The target is a VapC family toxin from a type II toxin-antitoxin system of Parolsenella. Its site was a largely helical surface, with hydrophobic side chains and small residues bordered by polar ones. The starting design was a 64-residue minibinder that engaged it through its first two helices.

Target: MSARILVDTNVWIDNFDGGRATSPSSRAVLDLAKRGSVDLLFSVSSAKDVYYLVANGLKRKARQALGHLSQGDVETARSIASGCVSGMVASATPVALDVSDVWMAEKLQRVHPDFEDCLIMAAAKRAKADYIVTNDEDFRRHSVVPALTPSEALALLA

Starting binder: MNDRETLSRLLIFRDALPMRDKYVRRAMIKNIEELFDEVTNPEIRELVQEVLDAVESIPDDFDD

All structures and binding effects here were computed, and none was measured. Each mutant was compared with the baseline, the best design up to that point, and all changes were in the binder.

The first mutant was I12Y/M19I. I12 lay against target L58, A62 and D73, and M19 against target F16, V54, L58 and I80. It ranked far worse. No reliable pose emerged, so any disruption of this hydrophobic packing remained a guess.

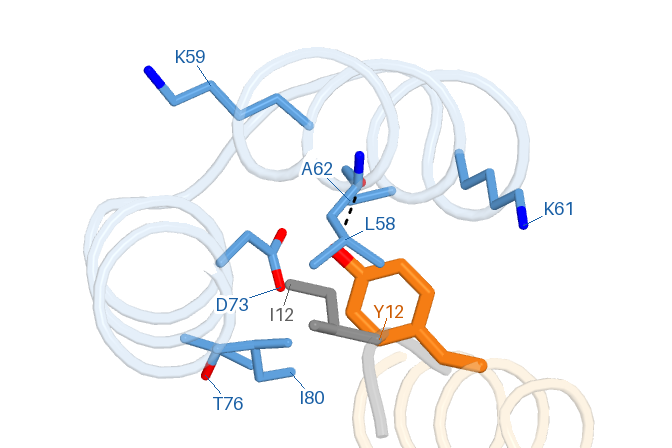
I12Y near target L58, A62 and D73, with the old side chain gray, the new one orange and target residues blue. Each close-up shows one of several predicted models, with close polar atoms joined by dashes; a bond that most other predictions lack is treated as absent in the text.

R4A/E5V/L11E replaced residues resting on target H68, S70 and L66, respectively. Predicted binding was reduced. A4 and E11 made no lasting contact and V5 only grazed the surface, suggesting that helix 1 had lost support.

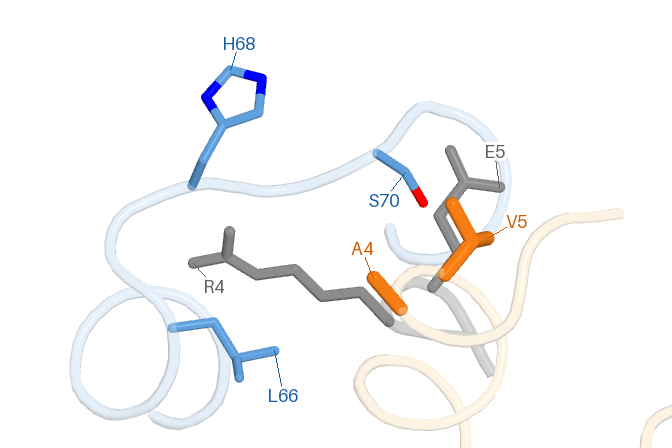
E5V and R4A near target L66, H68 and S70.

In R9Q/A27I, the arginine had hydrogen-bonded to target S70 and formed a salt bridge with D73, while the alanine skimmed target S79 and I80. Computed binding went down. Q9 hydrogen-bonded to target D73 and T76 and I27 packed on S79 and G83, but binder I12, Y23 and N31 lost some packing, perhaps outweighing those gains.

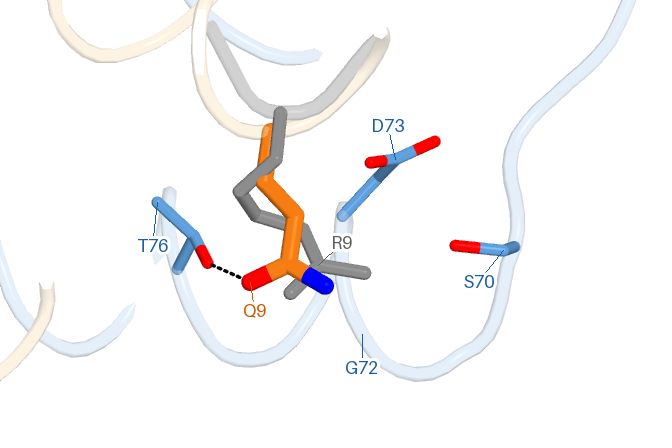
R9Q near target S70, G72, D73 and T76.

L11K/V24L altered the leucine on target L66 and the valine on target G83 and C84. It ranked much worse and gave no trustworthy pose, leaving no contacts to interpret.

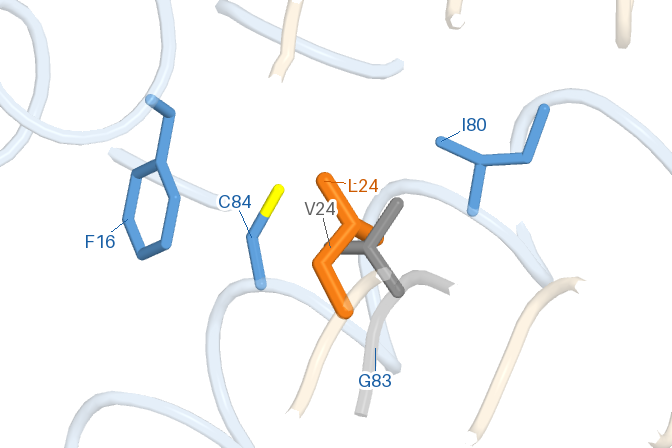
V24L near target I80, G83 and C84.

L11V/D61R changed the same leucine and a tail aspartate that brushed target K34. This pair was predicted to improve binding and became the baseline. V11 made only light contact, but R61 formed a salt bridge with target D31 and hydrogen bonds to N15, R27 and K34. That network plausibly helped, despite the nearby positive charge of target R27.

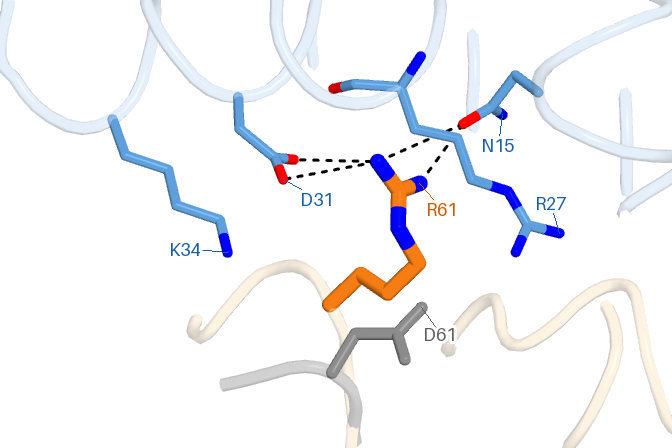
D61R near target N15, R27, D31 and K34.

Next came P18W/A27L/M28L. The P18 backbone hydrogen-bonded to target R27, A27 skimmed the surface, and M28 packed on target I80. The mutant ranked worse. Those contacts largely survived, but binder M19 left target V54 and binder N31 lost its bond to S79, possibly reflecting a shift in fit.

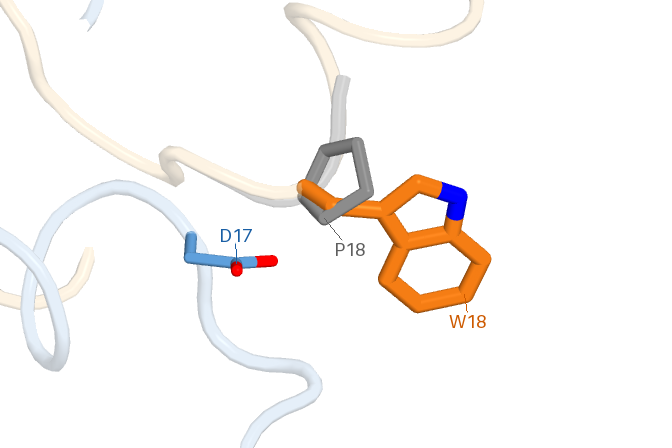
P18W near target D17.

S8G/F13M removed a serine that touched target L66 and hydrogen-bonded to D73, and a phenylalanine on target T76. Computed binding went up, and both changes were kept. The new residues hardly contacted the target, but binder I12 reached T76, and binder R9 traded its D73 salt bridge for hydrogen bonds to D73 and T76. Less bulk may have let the helix settle.

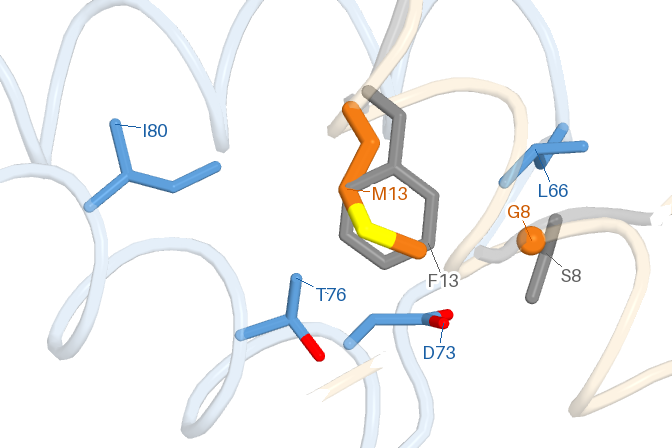
S8G and F13M near target L66, D73, T76 and I80.

In D15A/N31D, the aspartate had grazed target L58 and K61, and the asparagine had hydrogen-bonded to target T76 and S79. Predicted binding fell sharply. A15 stayed marginal, and binder D31 kept only the S79 bond. Aspartate lacks the amide's hydrogen-bond donor and is costly to desolvate, which may explain the loss.

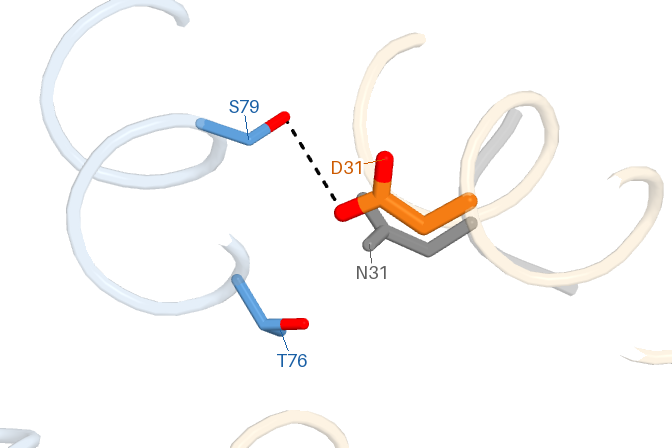
N31D near target T76 and S79.

D15A/M28I/I44M repeated the alanine, changed the methionine on target I80, and altered a helix 3 residue with no lasting target contact. It ranked better, and all three were carried forward. A15 and binder V11 now packed on target K61, while I28 stayed on I80. Since D15A was tolerated here, N31D was the likelier cause of the preceding drop.

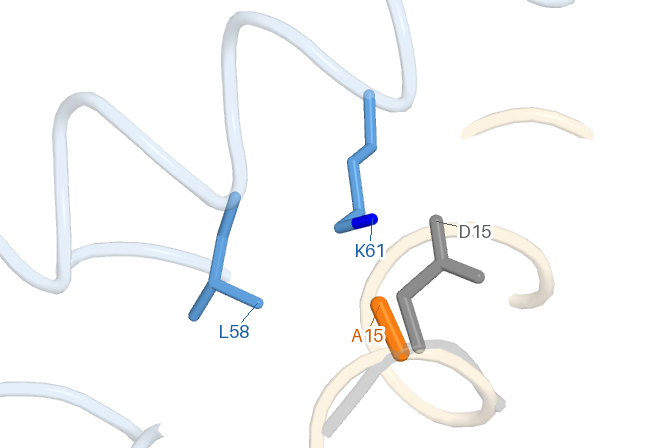
D15A near target L58 and K61.

R9N/V24A/D63P changed the arginine on target G72, D73 and T76, the valine on target C84, and an aspartate paired with target K34. It was predicted to destabilize the complex greatly. N9 still made hydrogen bonds, but lost the G72 packing, A24 scarcely reached C84, and the salt bridge vanished. Any of these could have contributed.

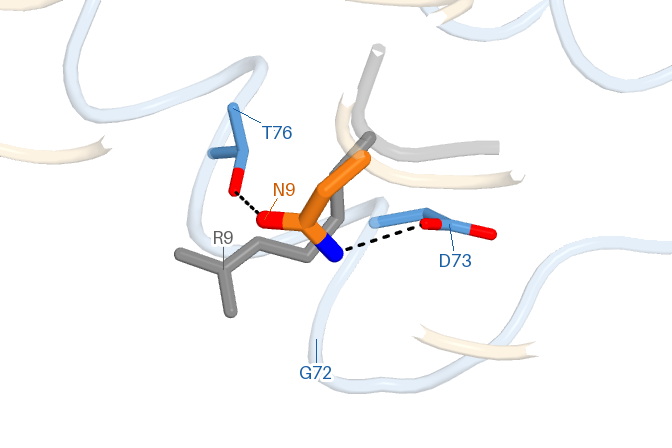
R9N near target G72, D73 and T76.

A15G/Y23H/F62A shrank the residues on target K61, on target G83, S86, G87 and A90, and on target D31 and K34, respectively. Computed binding dropped steeply. G15 left K61, H23 no longer reached A90, and binder A62 made only glancing contact. Lost packing seemed responsible, perhaps with glycine loosening the helix.

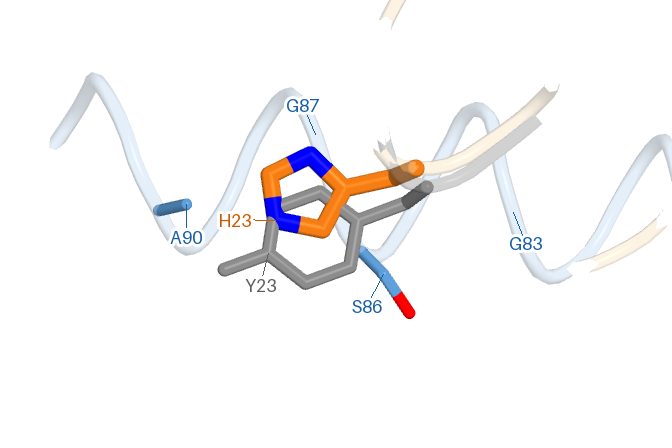
Y23H near target G83, S86, G87 and A90.

R4L/V11A replaced the arginine on target H68 and the valine on target K61 and A65. It was predicted to impair binding. L4 retained H68, but A11 moved to target A62 and L66, and binder E5 lost its packing on S70 and G72, hinting at a shift of helix 1.

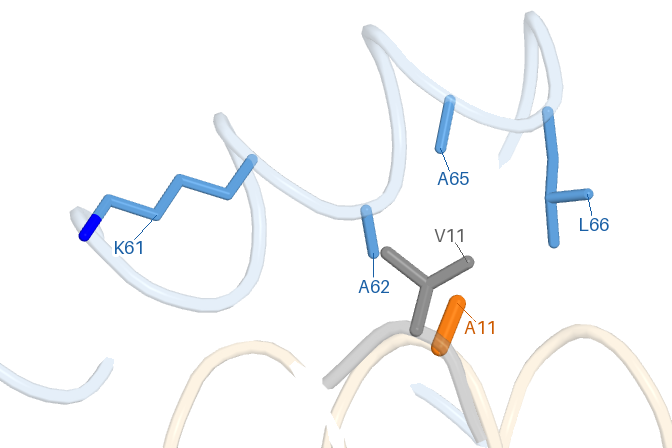
V11A near target K61, A62, A65 and L66.

E5K/V11I changed that valine again, along with the glutamate that touched target S70 and hydrogen-bonded to the G72 backbone. Predicted binding was essentially unchanged, and the baseline stayed. K5 made little contact, while I11 packed on target K61 and L66, so either branched residue appeared acceptable there.

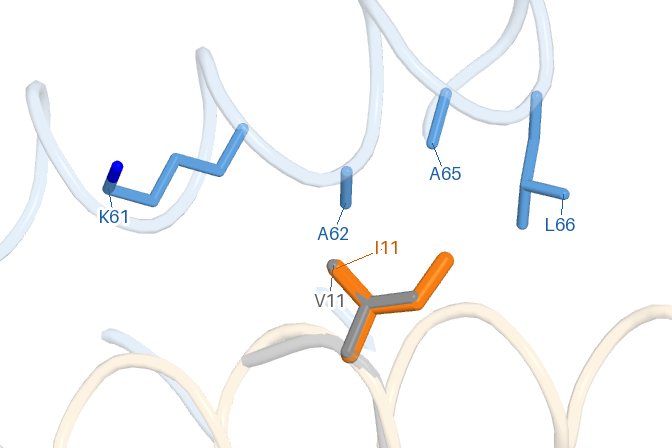
V11I near target K61, A62, A65 and L66.

P18A/F62I altered the proline bonded to target R27 and the phenylalanine on target D31 and K34. It ranked about the same and was not kept. A18 preserved the backbone hydrogen bond, which needs no particular side chain, and I62 still packed on K34.

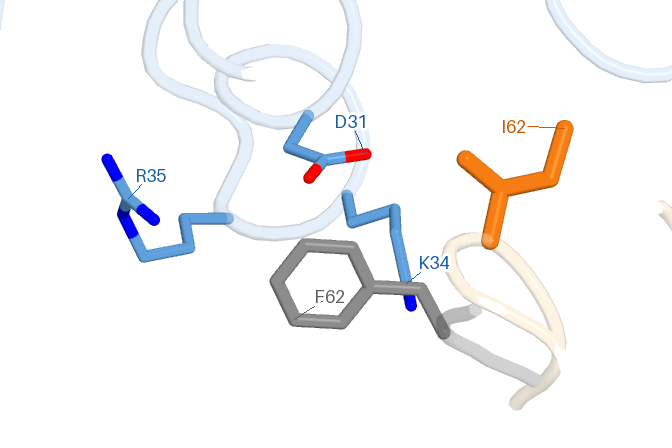
F62I near target D31, K34 and R35.

In D63W/D64N, the first aspartate had formed the salt bridge with target K34 and the second had no lasting contact. The pair was predicted to stabilize the complex and joined the baseline. W63 made no steady contact, N64 hydrogen-bonded to K34, and binder M19 regained target V54, while binder R61 lost contacts with N15 and R27. These exchanges did not clearly explain the gain.

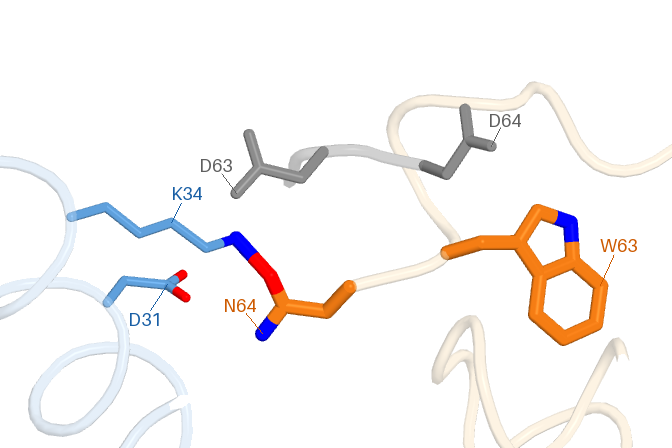
D64N and D63W near target D31 and K34, with the old binder laid onto the new pose.

D21Y/V24M enlarged the residues on target F16 and C84. Predicted binding was greatly reduced. Y21 added contact with target C84 and M24 with I80, yet binder E5, L7 and V11 each lost packing. The extra bulk may have tilted the binder.

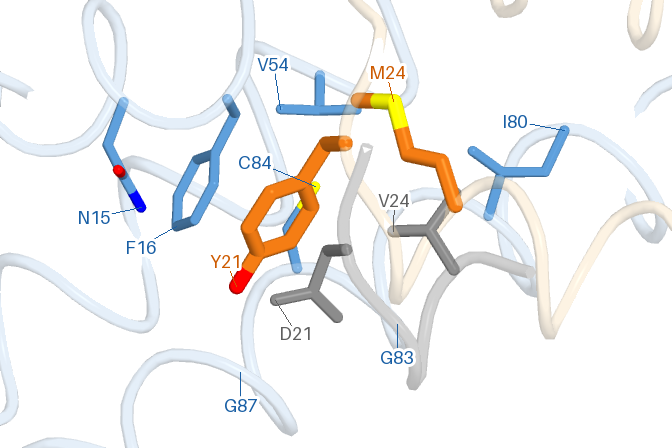
D21Y and V24M near target F16, I80, G83 and C84.

R4Y/I12E/D21N changed the residues on target H68, on target L58, A62, D73, T76 and A77, and on target F16, respectively. This mutant ranked far worse. Y4 moved to target L66 and N21 stayed on F16. E12 hydrogen-bonded to the A77 backbone but put a negative charge beside target D73 in a largely nonpolar pocket, the likeliest penalty.

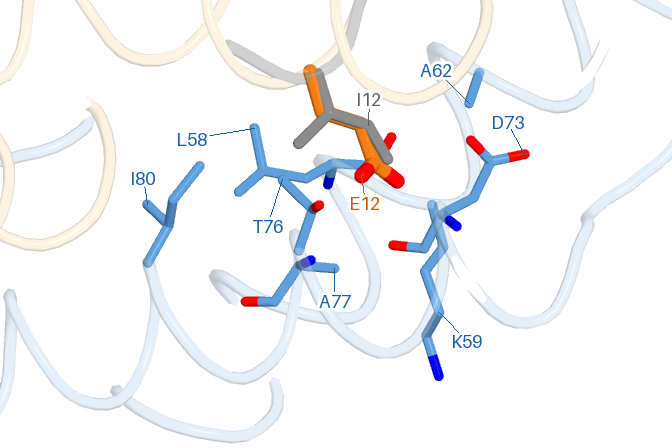
I12E near target L58, A62, D73 and A77.

R9N/V11E/V24L revisited the arginine on target G72, D73 and T76, the valine on target K61 and A65, and the valine on target C84. Computed binding went far down. N9 again lost G72, E11 lay against the nonpolar target A62, A65 and L66, and L24 added I80. Binder E5 also lost its hold, so the damage may have been shared.

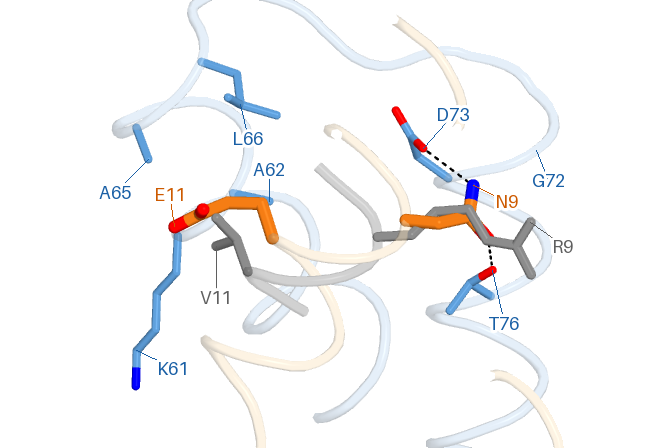
R9N and V11E near target A62, L66, D73 and T76.

I12Y/N64H changed the isoleucine in the pocket by target L58 and the asparagine bonded to target K34. It was predicted to impair binding severely. Y12 kept the pocket contacts and added target K59, but binder E5, L7 and V11 lost packing, and H64 lost the hydrogen bond. As with the earlier I12Y, the ring may have been too large.

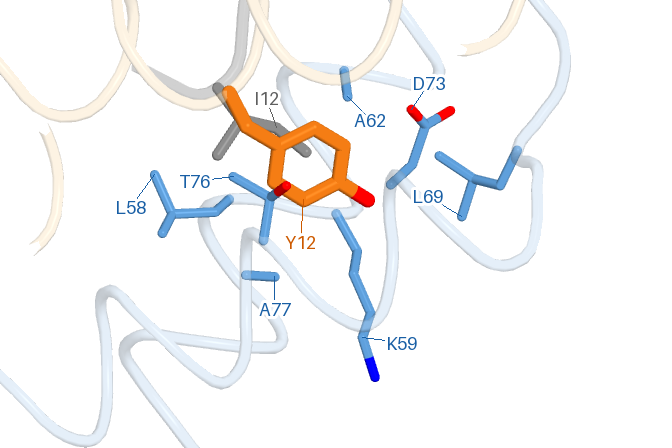
I12Y near target L58, K59, A62 and D73.

The best design was therefore the baseline reached with D63W/D64N, carrying S8G/L11V/F13M/D15A/M28I/I44M/D61R/D63W/D64N. It ranked far better than the start, and its interface was predicted with confidence.

Final binder: MNDRETLGRLVIMRAALPMRDKYVRRAIIKNIEELFDEVTNPEMRELVQEVLDAVESIPDRFWN

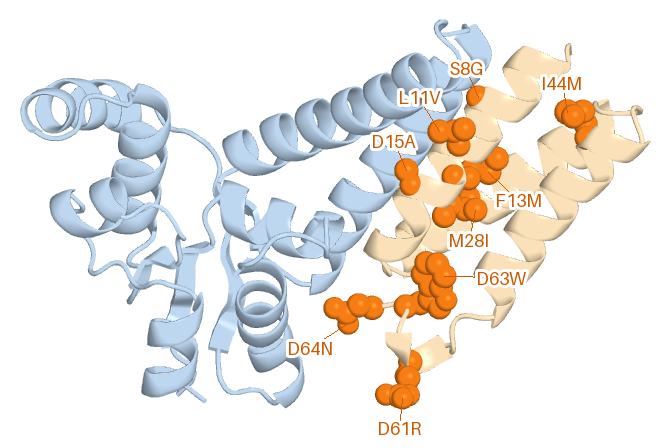
The final complex, target pale blue and binder pale orange, with side chains that differ from the start as orange spheres.

For this target, the predictions favored a closely fitting hydrophobic core with polar edges, although no change was tested alone. The core comprised binder I12 by target L58 and A62, binder M19 on target F16, V54 and L58, and binder A16, A27 and I28 around target I80. Binder Y23 covered the small residues from target G83 to A90, and binder V24 sat on target C84. Binder position 11 suited valine or isoleucine, and the best design had small residues at 8 and 15. At the edges, the predictions favored the long R9 and the neutral amide of N31 in the binder, both hydrogen-bonded to target T76, and a tail able to make polar contacts near target D31 and K34.

The changes to avoid, going by the mutants that ranked worse, were a charge at binder positions 11 or 12, an aromatic ring at 12, an acid at 31, a shorter side chain at 9 or 23, and resizing the valine at 24. Extra contacts from a larger residue were no guarantee of better predicted binding.